# Binding a fasciclin domain with a helical minibinder

A phenylalanine on one strand of the target, a bacterial fasciclin domain-containing protein, marked this binding site. Around it lay leucine and alanine side chains, and beside it ran a loop whose backbone offered hydrogen-bond partners.

Target sequence: MKNFLSRTTGMLTSLAFTAAGLALAGCDSDSNDDSVGTVYEVAQDNGFGTLVAAIDAAGLRPALEADGPFTVFAPTDAAFAALPAGTVESLLLPENKSTLTDILTYHVVSGRVAATQVVTLTSATTLQGQNVTIEVVDGSVFINGARVTTVDVEADNGIIHVIDAVLLPAS

Starting binder, 64 residues: SDDDDDEAAVAEQKKEVKRLKREARENGLPEEEVQERMMEIQRRLFKKVAEKADRKAKRAAAKG

Co-folded model of the target and the binder:
């Protein structure tokens, strides 16, 4: 009983702690934030201004706010800026809307594919129809050579993975 | 009236998704089949929304 006495005394004291501490429940399993926004709203909130502008120009906002689930590979504004000068401006022209739609849907995969699943895949089929290639090199995840910099950004209708380059489907 | 066509297309897609999920539970559909059908439903919605956006652009140009 000697071992139990020293630890049991501590555990009895923690009974009052358990009743108070775990009743707050905000420290562990409390994922009751049930409205963080759609993938569009989360992209907006996280400063993906060029991506959001492209979605608006293509008229795809209603589709991206629909019931998913979706997995979105979101390029940063810096990723868009790395494209040749004038490329984004050209894609935003009404005459290029079908090309813009192709590019945007190439960044979307049906379903909720968390980072733990992405690293087990060698490819994924996009809503555009072509596959993206997935590679893991020295612990970094690459999608068609674009590096994934932030994973598992949750949204109400899907998941966002942030990438450092724009994905372009093969013509 | 407003652009209720986009809202109607989204509402129809929501009904299709709910029905697919219900059928999957009740009939024990394989996950792979559910995901393929989900992708088809989602692709149709994107196509409808993109076509409406293109039609709006053509109508605006024709008015000019």
């Amino acid at each position: 009983m000697k071992n139990f006495l020293s630890r049991t005394t501590g555990m009895l004291t923690s009974l009052a702690f358990t009743a108070a501490g775990l009743a707050l429940a905000g420290c562990d399993s409390d994922s009751n934030d049930d409205s963080v926004g759609t993938v569009y709203e989360v992209a907006q909130d996280n400063g993906f201004g060029t991506l959001v502008a492209a979605i608006d120009a293509a008229g795809l906002r209603p589709a991206l706010e629909a019931d998913g689930p979706f997995t979105v590979f979101a390029p940063t504004d810096a990723a868009f800026a790395a494209l040749p000068a004038g490329t984004v401006e050209s894609l935003l022209l009404p005459e290029n809307k079908s090309t813009l739609t192709d590019i945007l849907t190439y960044h979307v995969v049906s379903g909720r594919v968390a980072a733990t699943q992405v690293v087990t895949l060698t490819s994924a089929t996009t809503l555009q129809g072509q596959n993206v290639t997935i590679e893991v090199v020295d612990g970094s995840v690459f999608i068609n050579g674009a590096r994934v910099t932030t994973v598992d950004v949750e949204a109400d209708n899907g998941i966002i993975h942030v990438i450092d380059a724009v994905l372009l489907p093969a013509s | 009236s407003d652009d209720d066509d986009d809202e109607a297309a989204v509402a129809e897609q929501k009904k299709e998704v709910k029905r697919l999920k219900r059928e999957a539970r009740e009939n024990g559909l394989p996950e792979e089949e559910v995901q393929e059908r989900m992708m088809e439903i989602q692709r149709r919605l994107f196509k409808k929304v993109a076509e409406k956006a293109d039609r709006k652009a053509k109508r605006a140009a024709a008015k000019g």

All structures and binding outcomes described here came from computation, and none was measured.

The binder's second helix lay across target Ala63, Phe70 and Leu127, while its first helix met target Pro62, Ala66 and Asp67. Each step made one or more mutations in the template, meaning the best binder so far, and was judged against it.

## The hydrophobic patch and its rim

Step 1 changed binder phenylalanine 46 to histidine. The phenyl ring had rested against target Ala63, Leu64, Phe70, Thr105 and Leu127. Predicted affinity was far lower, and the binder could no longer be placed reliably. A smaller, polar ring probably suited this largely nonpolar patch poorly, since its nitrogens would give up water for little return.

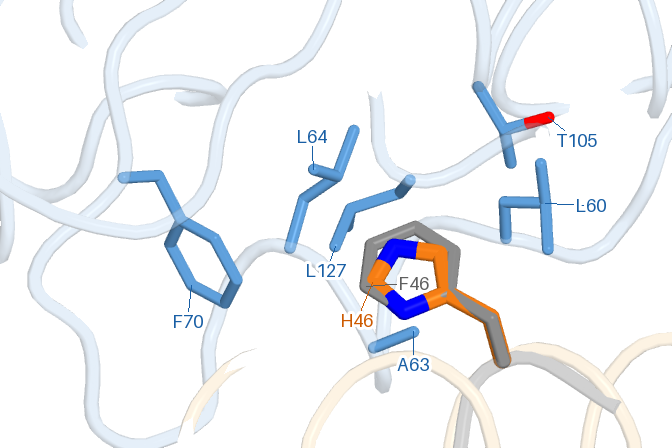
Binder phenylalanine 46 (old side chain, gray) to histidine (new, orange), with target residues in blue, including Leu64, Phe70 and Leu127. The close-ups each come from a single predicted structure, whose polar contacts are dashed; the text counts only contacts that most of the models share.

Step 2 changed binder glutamine 42 to histidine. The glutamine had touched target Phe70 and Leu127 and hydrogen-bonded to Ser110 and the Pro69 backbone. The calculation favored the mutation, and His42 entered the template. It kept the contacts with target Phe70, Ser110 and Leu127, but now bonded to the backbone of Asp67 and Gly68. A flat ring with polar edges plausibly suited this boundary between hydrophobic patch and loop.

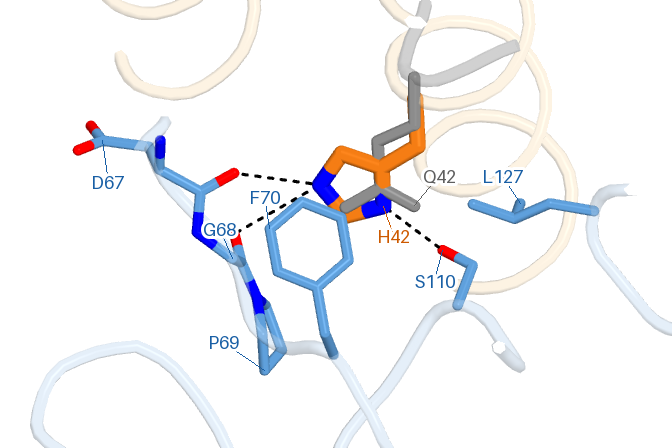
Binder glutamine 42 to histidine, beside target Asp67, Gly68, Phe70 and Ser110.

## The surface around target Pro62

Step 3 combined binder valine 10 to alanine with glutamine 35 to arginine. The valine had leaned on target Pro62 and Ala66, whereas the glutamine had no lasting partner. The pair was disfavored by the calculation. Binder Ala10 lost those contacts, and Arg35 only grazed target Ser110. Lost packing was a likely cause, although neither mutation was tested alone.

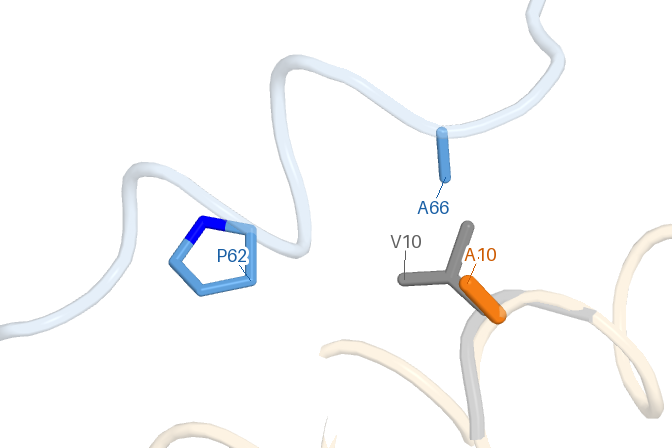
Binder valine 10 to alanine, opposite target Pro62 and Ala66.

In step 4, the binder mutations were glutamine 13 to methionine and valine 49 to leucine. The glutamine had bonded to the target's Asp67 backbone, and the valine had touched target Leu60, Pro62 and Ala63. Predicted affinity was lower. Methionine could not make that bond, and leucine lost target Leu60. Binder His42 also lost its bond to target Asp67, though binder Ala50 reached target Thr101. Either mutation could have been responsible.

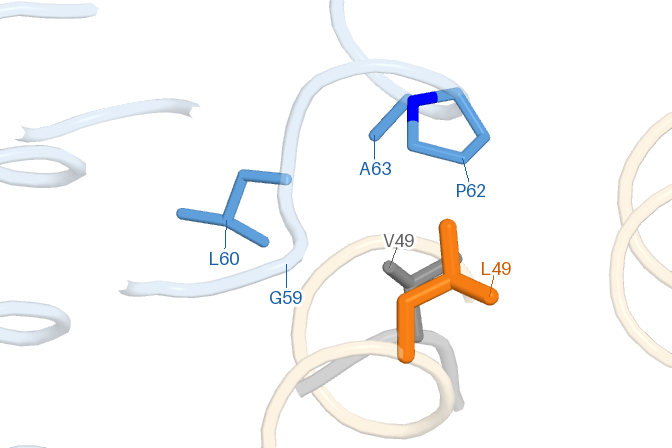
Binder valine 49 to leucine, near target Leu60, Pro62 and Ala63.

## The rim around target Leu127

Step 5 changed binder arginine 43 to leucine. The arginine had lain against target Leu127 and bonded to the backbone of Thr126 and Leu127. Predicted affinity was essentially unchanged, so the template stayed. Leucine gave up the bonds but still touched target Leu127, which binder Met39 now reached too. Such bonds may have been worth little in competition with water.

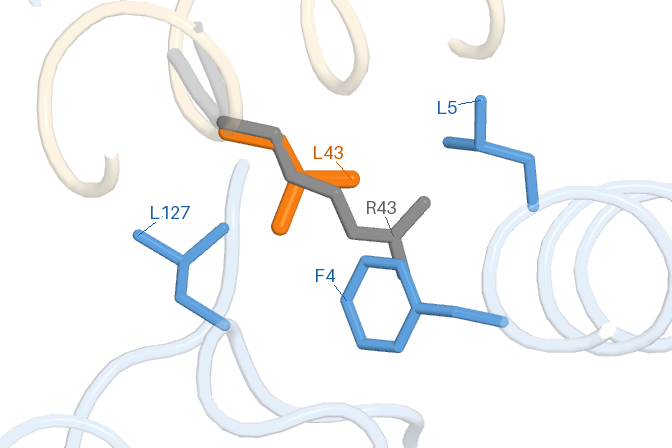
Binder arginine 43 to leucine, with the old binder overlaid on the new pose and target Phe4, Leu5 and Leu127 drawn.

Step 6 changed binder histidine 42 to asparagine, replacing the ring that spanned target Asp67, Gly68, Phe70, Ser110 and Leu127. The calculation disfavored it. Asparagine kept bonds to target Gly68 and Ser110, but lost the Asp67 bond and the packing against Ser110. The smaller amide seemed to fill this space less completely.

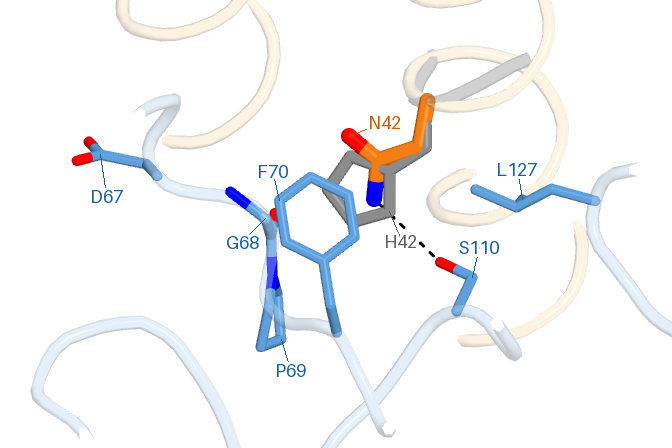
Binder histidine 42 to asparagine, among target Asp67, Gly68, Ser110 and Leu127.

Step 7 paired binder histidine 42 to threonine with alanine 57 to glutamate. The histidine had linked the target's Asp67 loop to Ser110, while the alanine had only brushed target Pro94. Predicted affinity was much lower, and no dependable bound arrangement emerged. Threonine was probably too short to make that link, but the added charge may also have mattered.

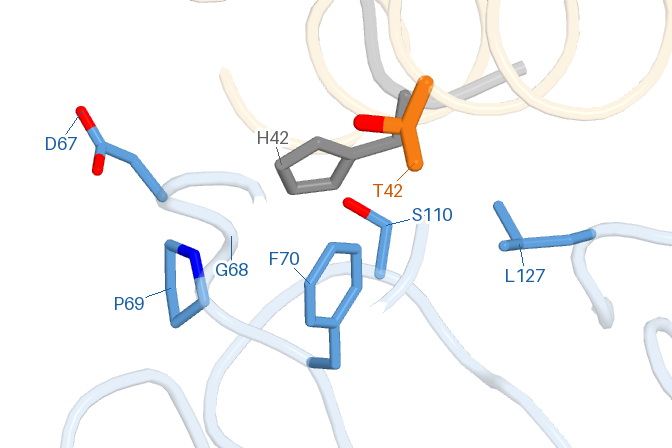
Binder histidine 42 to threonine, with target Gly68, Phe70 and Ser110.

Step 8 reversed a charge, changing binder arginine 43 to glutamate where it had bonded to the backbone of target Thr126 and Leu127. The calculation had no clear preference, and arginine was retained. Glutamate made only glancing contact with target Leu127. Together with the leucine result, this suggested that the position contributed little, despite its hydrogen bonds.

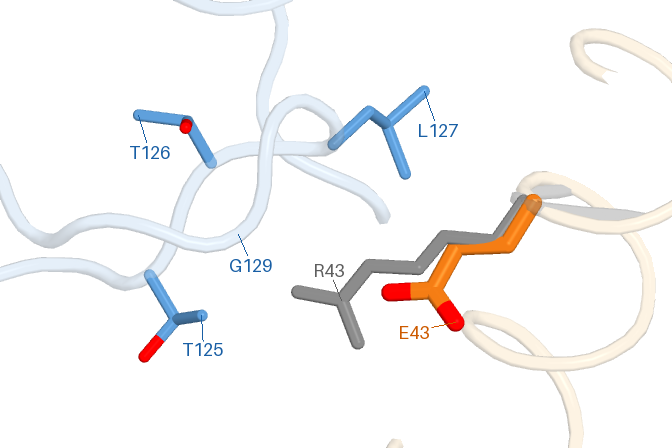
Binder arginine 43 to glutamate, beside target Thr125, Thr126 and Leu127.

## The binder's outer surface and the interface core

Step 9 changed binder lysine 56 to arginine, at a position with no persistent target contact. Predicted affinity was higher, and Arg56 joined His42 in the template. The arginine found no steady partner on the target either, so the contacts did not explain the gain.

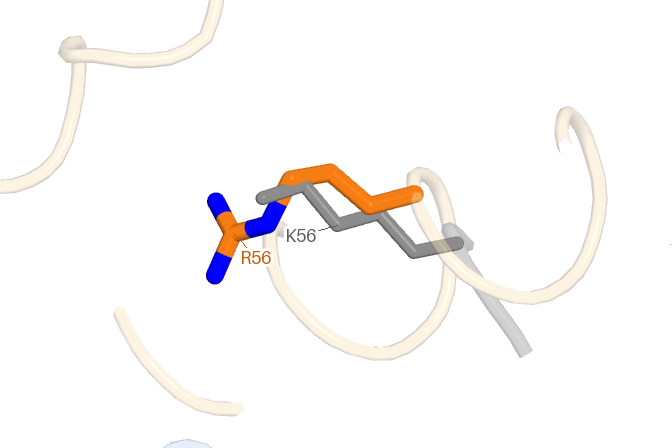
Binder lysine 56 to arginine, with no target residue near enough to draw.

Step 10 combined binder arginine 43 to methionine with phenylalanine 46 to tyrosine. The arginine had bonded to the target's Thr126 and Leu127 backbone, and the phenylalanine had covered the patch around target Phe70. This pair was strongly disfavored by the calculation. Methionine touched target Leu127, and tyrosine kept the ring's contacts except for target Leu60. Because binder position 43 had tolerated other residues, a hydroxyl in nonpolar surroundings was the likelier cause, though it was not isolated.

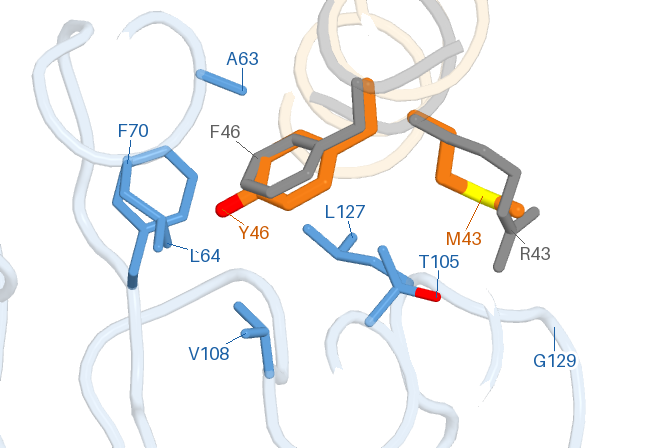
Binder phenylalanine 46 to tyrosine and arginine 43 to methionine, with target Leu64, Phe70, Thr105 and Leu127.

Step 11 changed binder phenylalanine 46 to arginine and valine 49 to leucine. Between them, the old residues had covered the target from Leu60 and Pro62 across to Phe70 and Leu127. Predicted affinity came out far lower, with no trustworthy placement of the binder. Burying a charge there would probably be costly, although the leucine had also appeared in an earlier disfavored pair.

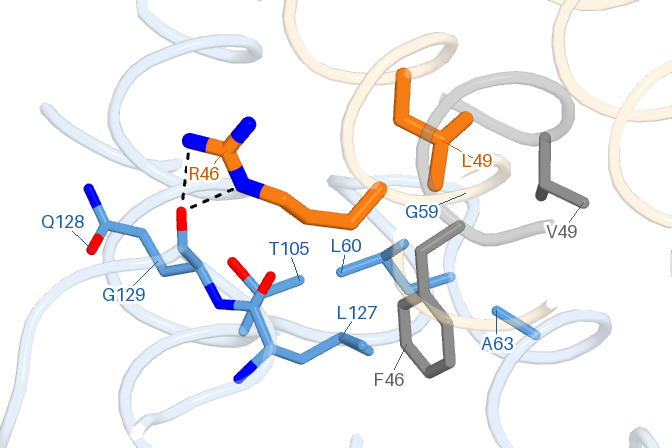
Binder phenylalanine 46 to arginine and valine 49 to leucine, near target Leu60, Ala63, Thr105 and Leu127.

Step 12 changed binder lysine 15 to arginine, where the lysine had no regular contact with the target. Predicted affinity stayed about level, and the template was kept. Arginine likewise remained out of contact. The same exchange as at binder position 56 thus brought no general benefit.

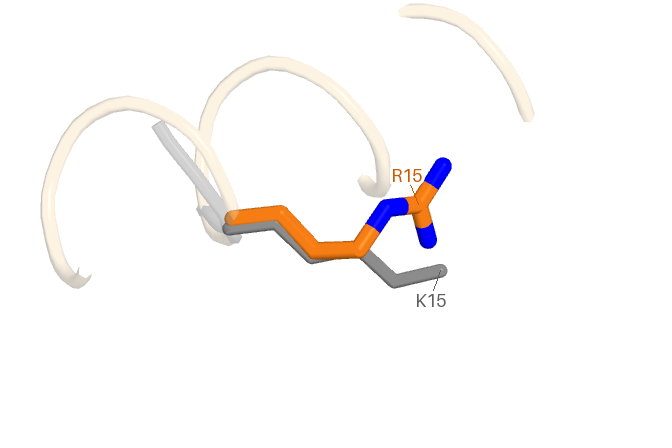
Binder lysine 15 to arginine, too far from the target for any of its residues to appear.

Step 13 joined binder glutamine 13 to methionine with phenylalanine 46 to methionine. The glutamine had held the target's Asp67 backbone, and the phenylalanine had sat against target Leu64, Phe70 and their neighbors. The calculation heavily disfavored the pair and gave no convincing complex. Flexible methionine may have been a poor substitute for a broad, rigid ring, despite being hydrophobic, but the two mutations' effects could not be separated.

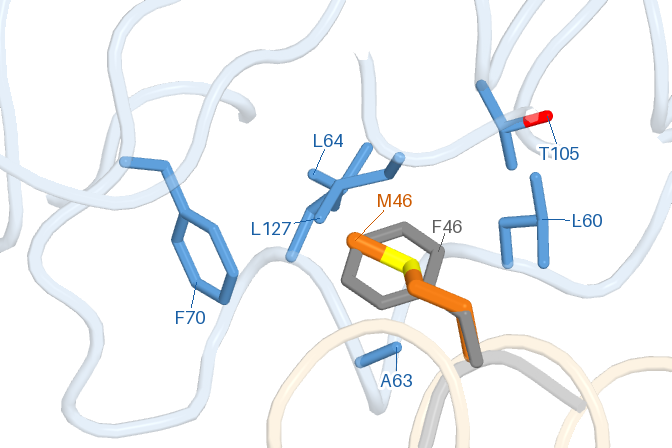
Binder phenylalanine 46 to methionine, with target Leu60, Leu64, Phe70 and Leu127.

## The edges of the interface

Step 14 changed binder aspartate 6 to glutamate, lengthening a side chain that had rested on target Pro62. Predicted affinity was lower. Glutamate carried the same charge and touched the same proline, leaving no evident explanation in the contacts.

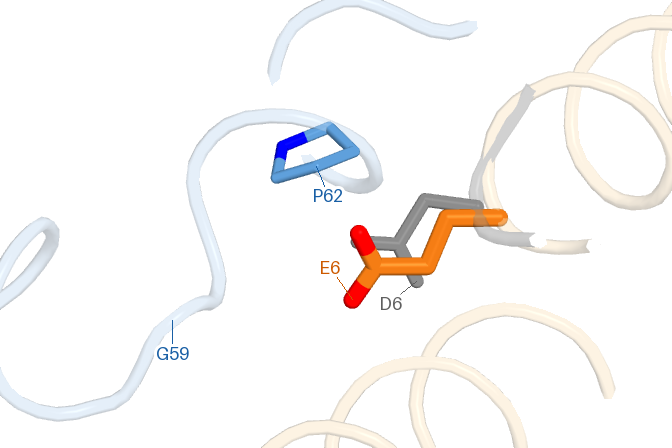
Binder aspartate 6 to glutamate, next to target Gly59 and Pro62.

Step 15 changed binder glutamine 13 to histidine. The glutamine had touched target Asp67 and bonded to its backbone. The mutation was neither favored nor disfavored by the calculation and was not kept. Histidine only skimmed target Ala66, Asp67 and Gly68. Meanwhile, binder His42 traded its bonds to target Asp67 and Ser110 for one to the Pro69 backbone. This polar network apparently could rearrange at little cost.

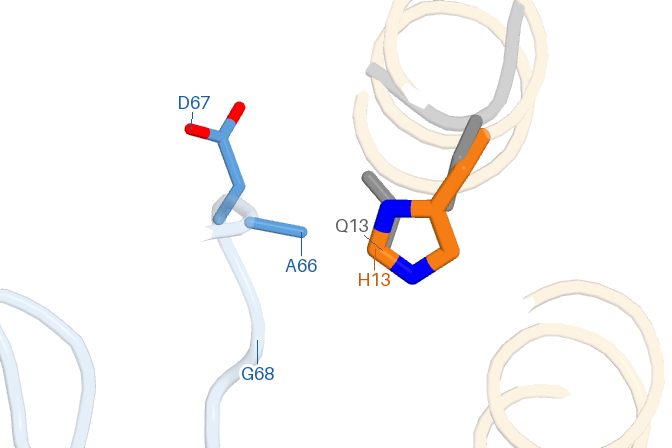
Binder glutamine 13 to histidine, along target Ala66, Asp67 and Gly68.

In step 16, the mutation was binder aspartate 54 to serine, at a residue that had scarcely reached target Lys97. Predicted affinity hardly moved, and the template stood. Serine met the lysine just as lightly, while binder Gln35 gained a bond to the target's Ser110 backbone. The opposite charges had probably contributed little across so slight a contact.

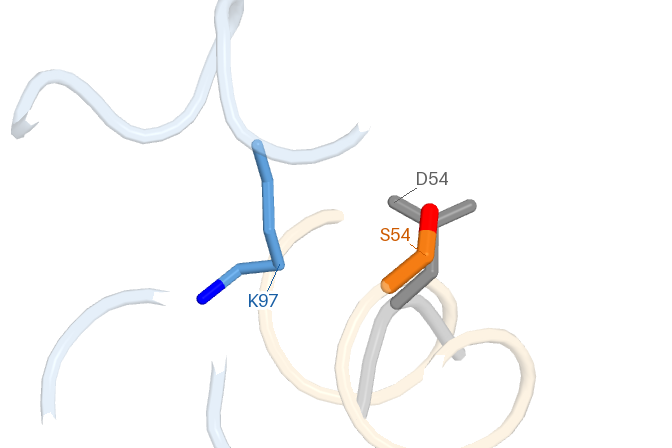
Binder aspartate 54 to serine, near target Lys97.

## The contact face of the binder's second helix

Step 17 combined binder methionine 39 to tyrosine with valine 49 to isoleucine. The methionine had touched target Ser110 and Thr125, with a backbone hydrogen bond to Ser110, and the valine had met target Leu60, Pro62 and Ala63. The pair was favored by the calculation, and both mutations entered the template.

Tyrosine lay against target Ser110, Thr125 and Leu127 and bonded to the Thr126 backbone, while binder Arg43 shifted a bond from target Thr126 to Gln128. Isoleucine, branched near the backbone like valine, kept the target Leu60 contact that leucine had lost. Broader coverage by the ring or a snugger isoleucine could have explained the gain, as neither was tested alone.

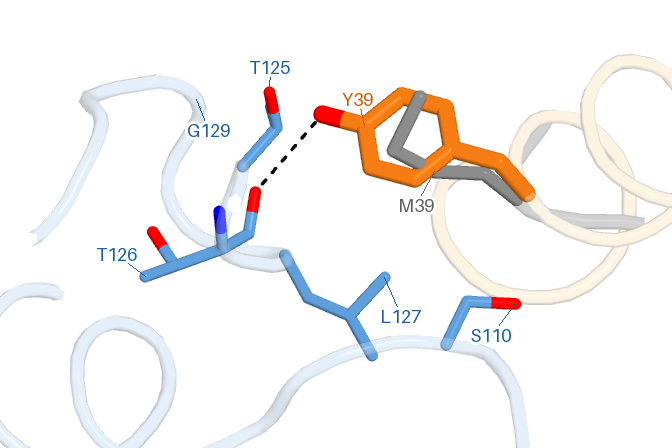
Binder methionine 39 to tyrosine, with target Ser110, Thr125, Thr126 and Leu127.

Step 18 paired binder histidine 42 to serine with alanine 57 to methionine. The histidine had contacted target Asp67 through Phe70, along with Ser110 and Leu127, and the alanine had grazed target Lys97. Predicted affinity was far lower. Serine retained only target Leu127, while methionine settled against target Pro94 and Lys97. The likeliest reading was that new peripheral packing could not replace the lost central contacts.

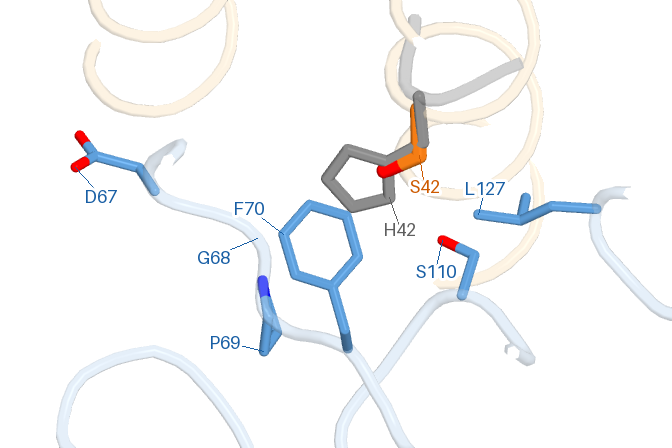
Binder histidine 42 to serine, among target Asp67, Phe70, Ser110 and Leu127.

## The whole interface

The best design was the template from step 17: SDDDDDEAAVAEQKKEVKRLKREARENGLPEEEVQERMYEIHRRLFKKIAEKADRRAKRAAAKG

It carried methionine 39 to tyrosine, glutamine 42 to histidine, valine 49 to isoleucine and lysine 56 to arginine. Its predicted affinity was far higher than the starting binder's, and its interface was modelled with confidence.

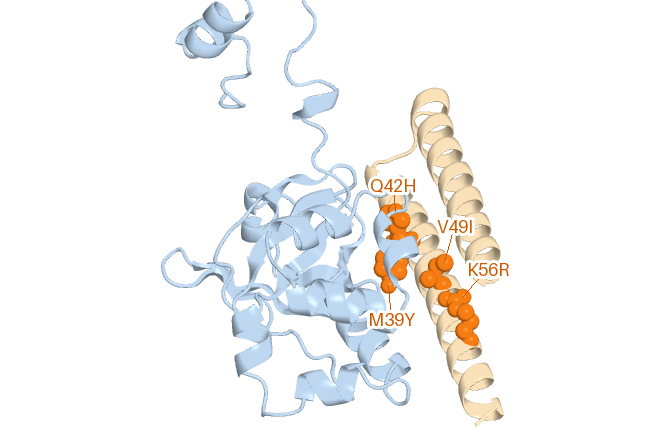
The final complex, with the target pale blue, the binder pale orange and side chains that differ from the start as orange spheres.

The predictions favored an interface carried by binder positions 46 and 42. At 46, they preferred phenylalanine, a nonpolar ring lying on target Ala63, Leu64, Phe70, Thr105 and Leu127. At 42, they preferred histidine, which could pack against target Phe70 while hydrogen-bonding to the adjoining loop. On either side, binder Tyr39 and Ile49 were favored as a pair, setting an aromatic ring near target Thr125 and a branched hydrophobic side chain near target Leu60.

On the binder's first helix, the predictions supported keeping Asp6 and probably Val10 against target Pro62, with glutamine or histidine at binder position 13. Binder position 43 accepted positive, negative and nonpolar residues, and Arg56 was favored without an evident contact. The changes to avoid, by these predictions, were shortening the side chain at binder position 42 and replacing binder Phe46: every design with histidine, tyrosine, arginine or methionine at 46, alone or alongside another mutation, was strongly disfavored.